# Side-chain substitutions in an antibody against a cold shock protein

The surface covered by this antibody Fv lies on a cold shock protein from Pseudomonadota. It combines a strand face bearing aromatic side chains with a protruding loop flanked by further strands and carrying positive charge. All structures and binding effects here are computed predictions and should not be taken as measurements.

Target: MFFLFGANDVALGTVKWFNPTKGYGFIAPDDGGNDVFVHISAVEKAGYTSLVEGAKVSYELVMNRSGKQAAENLRLG

Starting antibody: VH: EVQLVESGGGLVQPGGSLRLSCAASGFISNSDEIHWVRQAPGKGLEWVASIDLILGEKYYADSVKGRFTISADTSKNTAYLQMNSLRAEDTAVYYCARQELYPPSDTDNEYWGQGTLVTVSS VL: DIQMTQSPSSLSASVGDRVTITCRASQSIINLLAWYQQKPGKAPKLLIYSASKLQSGVPSRFSGSRSGTDFTLTISSLQPEDFATYYCQQNLNGIYTFGEGTKVEIK

Structure prediction before any mutation:
């Protein structure tokens, strides 16, 4: 049995808000689903310092260690 | 280096109250999850409560709901467990644990204190 | 409530033995299972998270696997420092449940 791990569906969305002092924000998915949590660690791993409200972004949904979903592998665009 | 020190344990009568503290020498960040886990003498581990510091969400084991309250004060790097209406079955060593939810790879991301003993006895 | 049934409750083994401990979840928990080691008088130590991922600093003789709701911790060649009690722990939806523990003793 094998599967591609880390090769998740790329989703598209728009930054709803991001607060760099609190260290997190939310992305509104283009498909109209529930808002997606994004932590500052994912922003920094992508090479950014913050996210600007209204910016278009692609991301992957991943599960954190506590079993909660978050956006990772961000690309502004 | 992150270290956790629990305090506030002791002997208390049934129906009494006690407040445990978990002081961290490092930062309690908004990306941490704080847990209380207890172990009755000679018994296994039992999770008691957790707090998610990102949204402040709190979770409790059924055995303690309505009696225990978890909280955190990030400005003091301290988490608390308020224990009310204590019963003999609450007698245990209480451990505080901290888990970083979004760890960098290849680093330690989970820390435990040494425990504090709570004895509920007449 | 999710119940975690851990087996065996205890076992005796010799240095060099292969040791296998199992946990069964009462419902699907995906891969949200951790394995902990605890020595007397000490806090627990995380070994495996997300069913099969090795925690930093843990020897590679420890491994975890999943088949549906059945989870297995394997110690490929038991060492003297591995005599301890082992617990599985599920963490679906922010609720944590430990198994009852498996004590690994010297034969």
């Amino acid at each position: 049995m094998f599967f591609l791990f880390g090769a998740n569906d790329v989703a598209l969305g728009t930054v709803k808000w991001f607060n760099p002092t609190k260290g997190y924000g939310f992305i509104a998915p283009d498909d109209g689903g529930n808002d997606v949590f994004v932590h500052i660690s994912a922003v920094e791993k992508a090479g950014y310092t913050s996210l600007v409200e209204g910016a278009k972004v692609s991301y992957e949904l991943v599960m954190n260690r506590s079993g909660k979903q978050a956006a990772e592998n961000l690309r502004l665009g | 280096e992150v270290q956790l020190v629990e305090s506030g344990g002791g002997l208390v009568q049934p129906g009494g109250s006690l407040r445990l503290s978990c002081a961290a020498s490092g930062f309690i960040s908004n990306s941490d999850e704080i847990h209380w886990v207890r172990q009755a003498p000679g018994k296994g581990l039992e999770w008691v409560a957790s707090i998610d510091l990102i949204l402040g969400e709190k979770y409790y084991a059924d055995s303690v709901k309505g009696r225990f309250t978890i909280s955190a004060d990030t400005s003091k790097n301290t988490a608390y467990l308020q224990m009310n209406s204590l019963r003999a079955e609450d007698t245990a060593v209480y451990y505080c644990a901290r888990q970083e939810l979004y760890p960098p790879s290849d680093t330690d991301n989970e820390y435990w204190g040494q425990g504090t003993l709570v004895t509920v006895s007449s | 409530d999710i119940q975690m049934t851990q087996s065996p409750s205890s076992l005796s083994a010799s240095v060099g033995d292969r040791v296998t401990i199992t946990c069964r979840a009462s419902q699907s928990i995906i891969n949200l299972l951790a394995w902990y080691q605890q020595k007397p008088g000490k806090a627990p130590k995380l070994l495996i998270y997300s069913a099969s991922k090795l925690q930093s600093g843990v020897p590679s003789r420890f491994s975890g696997s999943r088949s549906g709701t059945d989870f297995t911790l394997t110690i490929s060649s038991l060492q003297p420092e591995d005599f301890a009690t082992y617990y599985c722990q599920q963490n679906l939806n922010g609720i944590y449940t430990f198994g009852e523990g498996t004590k690994v003793e010297i034969k």

Numbering is sequential along each chain. Each variant is built on, and compared with, the template, meaning the best design so far.

## Heavy-chain Glu33→Asp + Ile54→Leu + Gln99→Ile

Once heavy-chain Glu33→Asp + Ile54→Leu + Gln99→Ile are in the sequence, predicted affinity is essentially unchanged. These substitutions span all three heavy-chain CDRs. Asp33 keeps a hydrogen bond to target Ser66 and adds a salt bridge to target Lys68, but heavy-chain Glu57 loses its own bridge to that lysine, so the gain may be only an exchange. Leu54 covers target Tyr24 and Phe37 as isoleucine does, and Ile99 rests against target Arg65, which glutamine only grazes. The starting antibody remains the template.

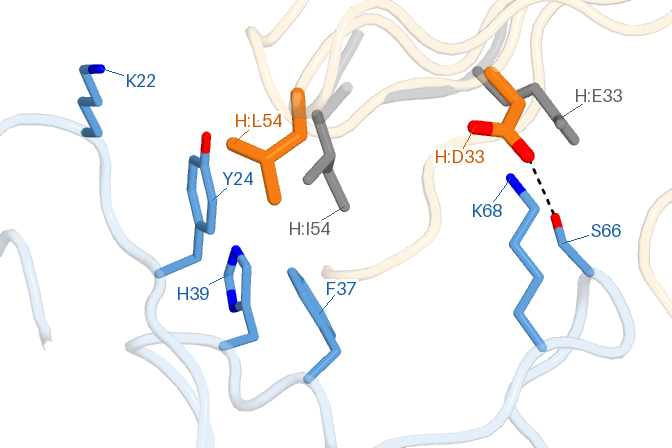
Heavy-chain Ile54→Leu and Glu33→Asp near target Tyr24, Phe37, Ser66 and Lys68, with old side chains gray, new ones orange and target residues blue. Dashes in these pictures mark polar contacts in a single prediction; only those that persist from model to model count as bonds in the text.

## Heavy-chain Ile54→Leu + light-chain Tyr49→Glu

With heavy-chain Ile54→Leu + light-chain Tyr49→Glu introduced, predicted affinity rises. At light-chain framework position 49, a salt bridge to target Arg65 replaces the tyrosine's hydrogen bond and packing, and heavy-chain Leu101 also settles against that arginine. Leu54 in CDR-H2 keeps the same aromatic partners. Charge pairing is the likelier explanation, although neither substitution is tested alone. Both enter the template.

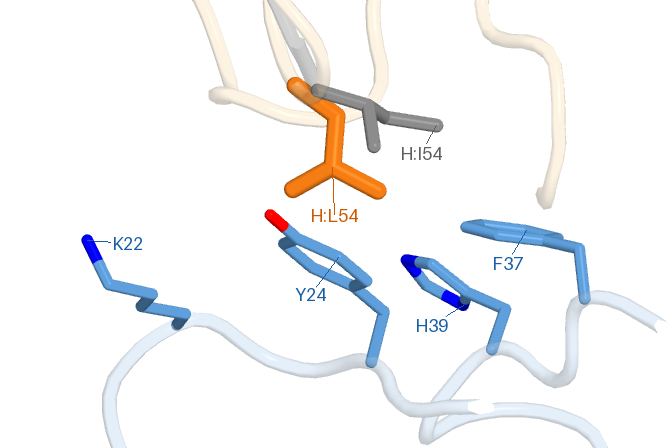
Heavy-chain Ile54→Leu beside target Tyr24 and Phe37.

## Heavy-chain Leu101→Tyr + Asn109→Asp + light-chain Leu32→Val

The variant heavy-chain Leu101→Tyr + Asn109→Asp + light-chain Leu32→Val is predicted to lower affinity. No reliable bound arrangement emerges, so its contacts are unknown. In the template's CDR-H3, Leu101 lies against target Arg65 and Ser66, while Asn109 only brushes Arg65. Leu32 in CDR-L1 meets target Met63 and Gly67. Enlarging one leucine and shortening the other may spoil the fit around the target loop. The template stays.

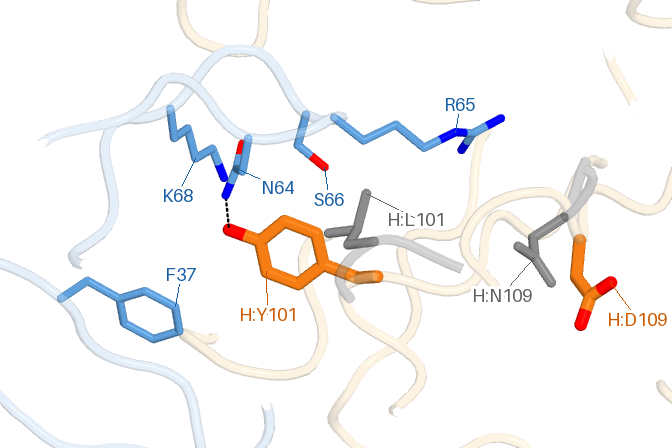
Heavy-chain Leu101→Tyr and Asn109→Asp, with target Asn64, Arg65, Ser66 and Lys68.

## Heavy-chain Ser31→Asp + Pro104→Ile + Asn109→Pro

Heavy-chain Ser31→Asp + Pro104→Ile + Asn109→Pro produces tighter predicted binding than the template. In CDR-H1, simple contact with target His39 becomes a hydrogen bond, for which aspartate is a good acceptor. The two CDR-H3 positions give up faint contacts with target Lys45 and Arg65, respectively, and form no lasting new ones. Moving a proline could change the loop's preferred shape, so the hydrogen bond cannot take sole credit. All three are carried forward.

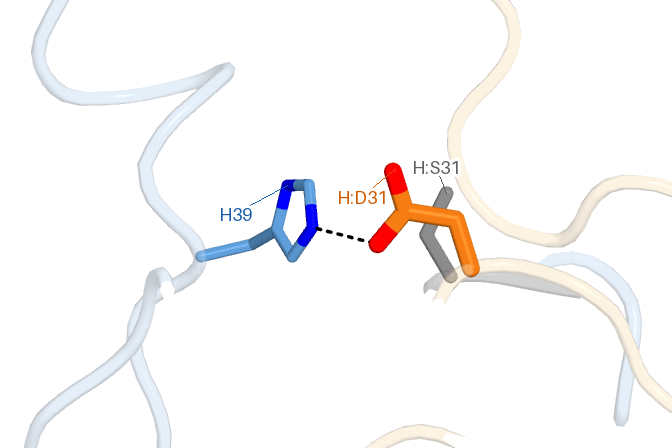
Heavy-chain Ser31→Asp beside target His39.

## Heavy-chain Leu54→Phe + light-chain Tyr96→Phe

Once heavy-chain Leu54→Phe + light-chain Tyr96→Phe are in place, predicted affinity is lower. The antibody binds in a different pose, with heavy-chain Phe54 against target Phe37 and Lys68 and away from Tyr24. In CDR-L3, position 96 loses its hydroxyl and its contact with target Ser66. The ring at heavy-chain 54 may be too bulky for the original fit, though either substitution could drive the rearrangement. Neither is kept.

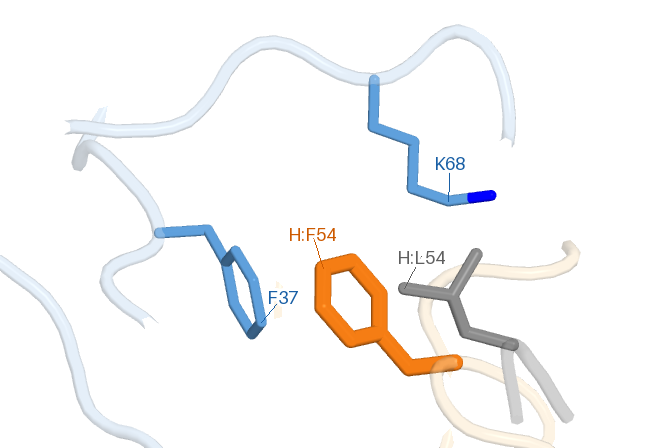
Heavy-chain Leu54→Phe with target Phe37 and Lys68, the old binder overlaid on the new pose.

## Heavy-chain Glu100→Arg

With heavy-chain Glu100→Arg introduced, predicted affinity rises sharply. Both residues hydrogen-bond to target Arg65 through their backbone, so direct contact does not explain the gain. The differences lie further along CDR-H3, where Pro103 moves from target Arg65 to Ser41 and Ile104 now rests on target Val62 and Asn64. The charge reversal probably acts indirectly, by reseating the loop. This variant becomes the template.

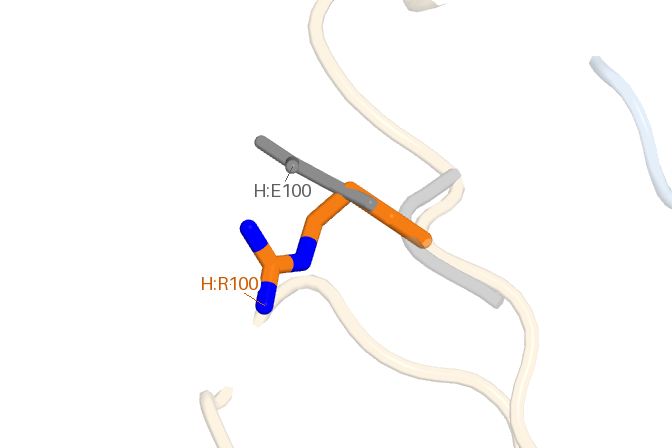
Heavy-chain Glu100→Arg, with no target residue near enough to be drawn.

## Heavy-chain Leu55→Gln + Leu101→Lys

The variant heavy-chain Leu55→Gln + Leu101→Lys is predicted to lower affinity severely. Gln55 in CDR-H2 still touches target Tyr24 and Phe37, but brings a polar amide to an aromatic patch. Lys101 trades packing on target Arg65 and Ser66 for a position near the like charge of target Lys68. Heavy-chain Asp52 loses its salt bridge to that lysine, and new hydrogen bonds from heavy-chain Glu33 and Tyr59 apparently cannot compensate. The template is retained.

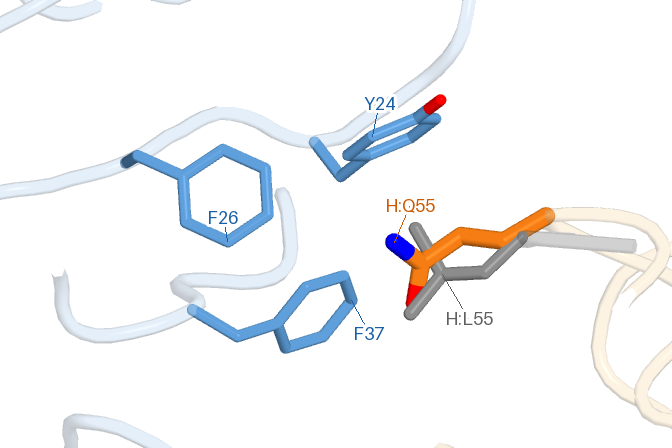
Heavy-chain Leu55→Gln near target Tyr24, Phe26 and Phe37.

## Heavy-chain Leu55→Met + Gln99→Glu + Ile104→Asn

Heavy-chain Leu55→Met + Gln99→Glu + Ile104→Asn gives much looser predicted binding than the template. Met55 preserves the aromatic contacts, but CDR-H3 loses much of its hold. Asn104 gives up isoleucine's contacts with target Val62, Asn64 and Glu72. Glu99, despite its complementary charge, only skims target Arg65, against which glutamine packs. Heavy-chain Leu101 also leaves Arg65, and Pro103 returns there from target Ser41. The lost packing plausibly explains the drop, and the variant is set aside.

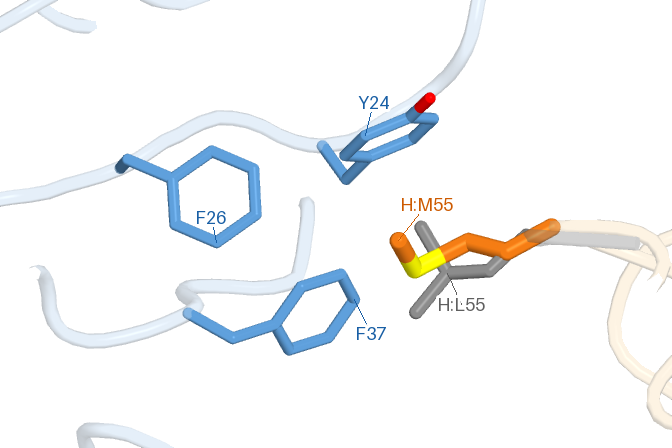
Heavy-chain Leu55→Met near target Tyr24, Phe26 and Phe37.

## Heavy-chain Tyr59→Gln + light-chain Leu32→Ile

Once heavy-chain Tyr59→Gln + light-chain Leu32→Ile are made, predicted affinity stays about the same. Position 59 in CDR-H2 loses only a marginal contact with target Lys68. Light-chain Ile32 keeps target Met63 but not Gly67, and light-chain Tyr96 leaves target Ser66. These contacts appear to contribute little here. The template is unchanged.

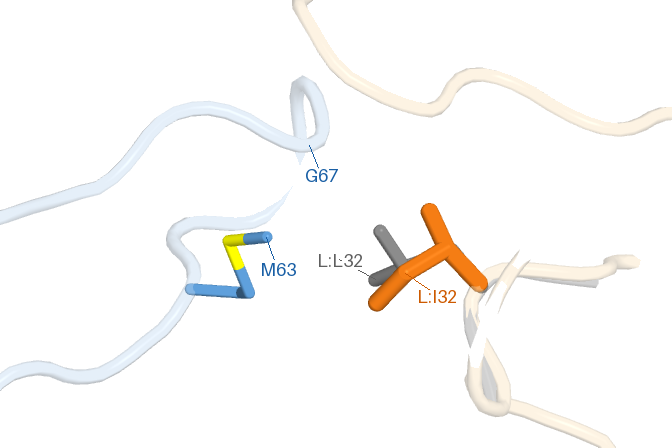
Light-chain Leu32→Ile with target Met63 and Gly67.

## Light-chain Asn93→Arg

With light-chain Asn93→Arg introduced, predicted affinity holds steady. This CDR-L3 position forms a backbone-to-backbone hydrogen bond with target Gly67 before and after. The side chain takes no part in that bond, which probably explains the tolerance. The template keeps asparagine.

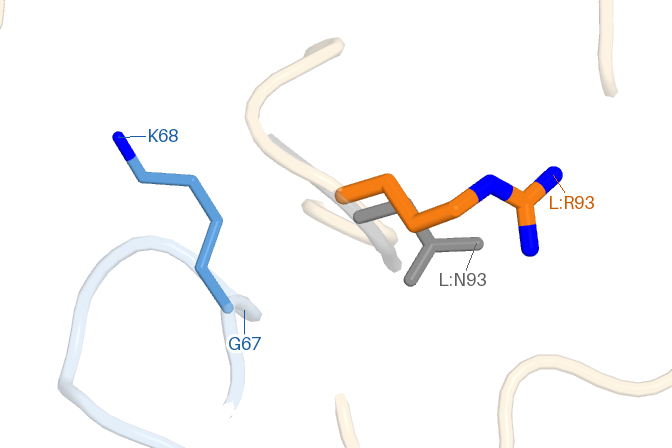
Light-chain Asn93→Arg near target Gly67 and Lys68.

## Heavy-chain Leu55→Tyr + Asp106→Gly + light-chain Ile30→Met

The variant heavy-chain Leu55→Tyr + Asp106→Gly + light-chain Ile30→Met is modelled as strongly affinity-lowering. Heavy-chain Tyr55 abandons target Tyr24 and Phe37 for Phe26, and heavy-chain Glu33 takes over Glu57's salt bridge to target Lys68. In CDR-H3, Gly106 turns a faint contact with target Arg65 into a backbone hydrogen bond, but Asp108 loses such a bond and Leu101 loses its packing there. Met30 in CDR-L1 makes fuller contact with target Met63. The gains seem too small to offset disruption at both the aromatic patch and the arginine, and nothing is carried forward.

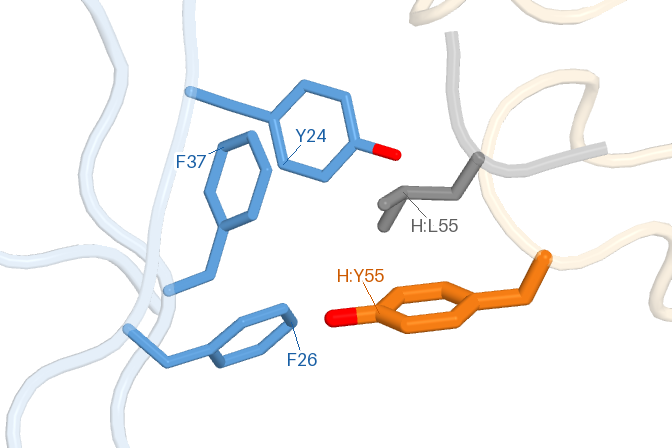
Heavy-chain Leu55→Tyr with target Tyr24, Phe26 and Phe37.

## Heavy-chain Asn30→Ser

Heavy-chain Asn30→Ser produces predicted binding roughly equivalent to the template's. Neither residue at this CDR-H1 position contacts the target consistently. Heavy-chain Glu33 gains a salt bridge to target Lys68 without evident benefit, so the template stands.

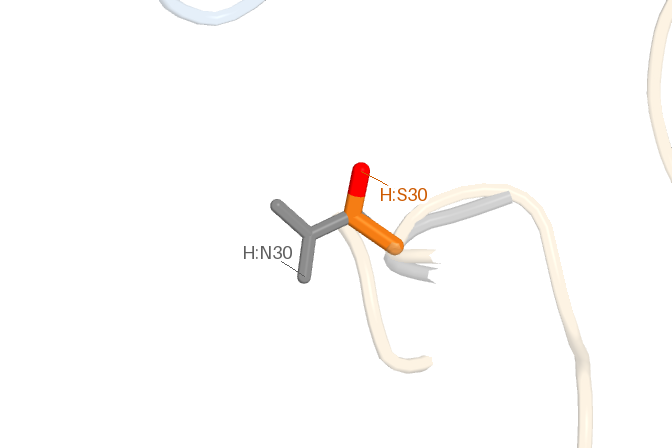
Heavy-chain Asn30→Ser, with no target residue close enough to show.

## Heavy-chain Ile28→Leu

Once heavy-chain Ile28→Leu is in the sequence, predicted affinity is effectively unchanged. The substitution swaps similar hydrophobic side chains at a CDR-H1 site that has no persistent target contact in either form. The template keeps isoleucine.

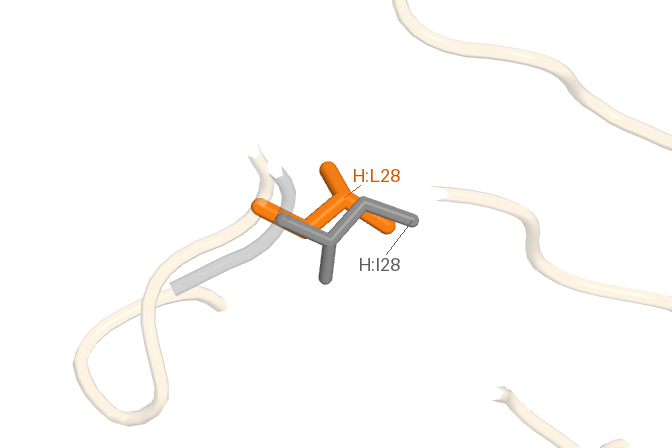
Heavy-chain Ile28→Leu, with no target residue within drawing range.

## Heavy-chain Asp31→Ser + Leu55→Val + Arg100→Gly

With heavy-chain Asp31→Ser + Leu55→Val + Arg100→Gly introduced, predicted affinity falls steeply. The contacts do not explain this: Ser31 still hydrogen-bonds to target His39, Val55 still meets target Tyr24 and Phe37, and Gly100 keeps the backbone bond to target Arg65. Valine may cover the rings less fully, and flexible glycine may undo the loop arrangement that arginine appears to support. The template stays.

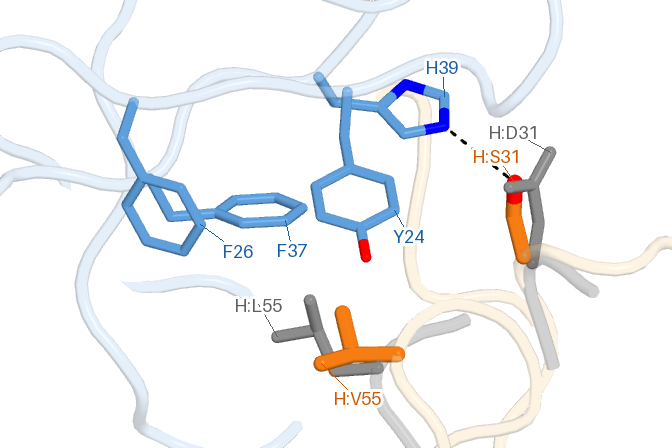
Heavy-chain Leu55→Val and Asp31→Ser with target Tyr24, Phe37 and His39.

## Heavy-chain Glu57→Phe + Ile104→Leu + light-chain Glu49→Ala

The variant heavy-chain Glu57→Phe + Ile104→Leu + light-chain Glu49→Ala is predicted to reduce affinity greatly. Heavy-chain Phe57 loses the salt bridge to target Lys68, and light-chain Ala49 still touches target Arg65 but cannot pair with its charge. The pose shifts, with heavy-chain Leu104 leaving target Val62 to lie along Asn64, Lys68, Gln69 and Ala70 and hydrogen-bond through its backbone to Glu72. Heavy-chain Arg100 and Leu101 both release target Arg65. Removing both acidic partners is a plausible cause, even though heavy-chain Glu33 picks up target Lys68. The variant is not kept.

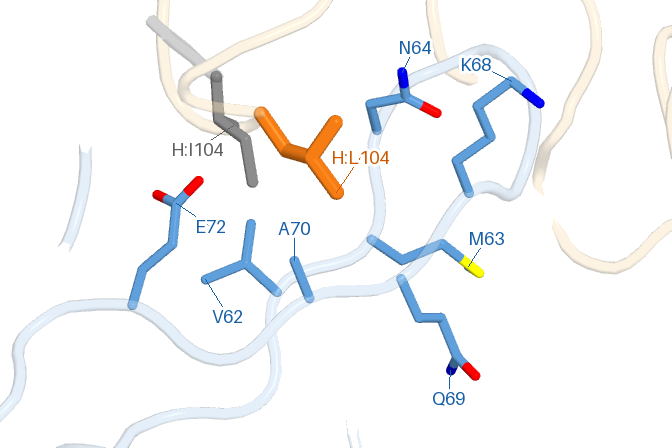
Heavy-chain Ile104→Leu with target Val62, Asn64, Lys68, Gln69, Ala70 and Glu72.

## The resulting antibody and what the target favors

The best design carries heavy-chain Ser31→Asp + Ile54→Leu + Glu100→Arg + Pro104→Ile + Asn109→Pro and light-chain Tyr49→Glu. It has a confidently modelled interface and is predicted to bind far more tightly than the starting antibody.

Final antibody: VH: EVQLVESGGGLVQPGGSLRLSCAASGFISNDDEIHWVRQAPGKGLEWVASIDLLLGEKYYADSVKGRFTISADTSKNTAYLQMNSLRAEDTAVYYCARQRLYPISDTDPEYWGQGTLVTVSS VL: DIQMTQSPSSLSASVGDRVTITCRASQSIINLLAWYQQKPGKAPKLLIESASKLQSGVPSRFSGSRSGTDFTLTISSLQPEDFATYYCQQNLNGIYTFGEGTKVEIK

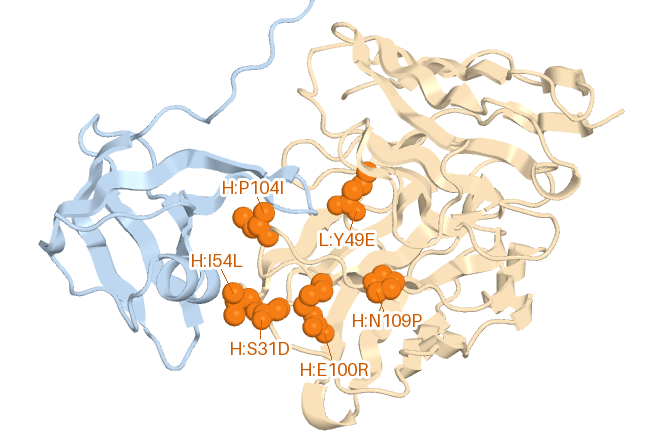
The whole final complex, target pale blue and antibody pale orange, with side chains that differ from the start as orange spheres.

The predictions favor acidic partners for the target's basic residues: light-chain Glu49 for Arg65, and heavy-chain Asp52 and Glu57 for Lys68. Another bridge to that lysine brings no evident gain. Backbone hydrogen bonds from CDR-H3 and CDR-L3 also hold the target's Arg65 to Gly67 stretch, and heavy-chain Asp31 hydrogen-bonds to target His39.

Medium-sized aliphatic side chains suit heavy-chain 54 and 55, over target Tyr24 and Phe37. Every variant replacing Leu55 fares much worse, though always with other substitutions present. In CDR-H3, the models favor Arg100, the only gain isolated to one substitution, alongside Leu101 against the target loop, Tyr102 on target Phe37 and His39, and Ile104 on target Val62 and Asn64.

The combined variants argue against aromatic rings at heavy-chain 54 and 55, a lysine at 101, a polar residue at 104, and removing the acids that face target Arg65 and Lys68. Heavy-chain 28 and 30 and light-chain 93 tolerate the substitutions tried, with no predicted benefit.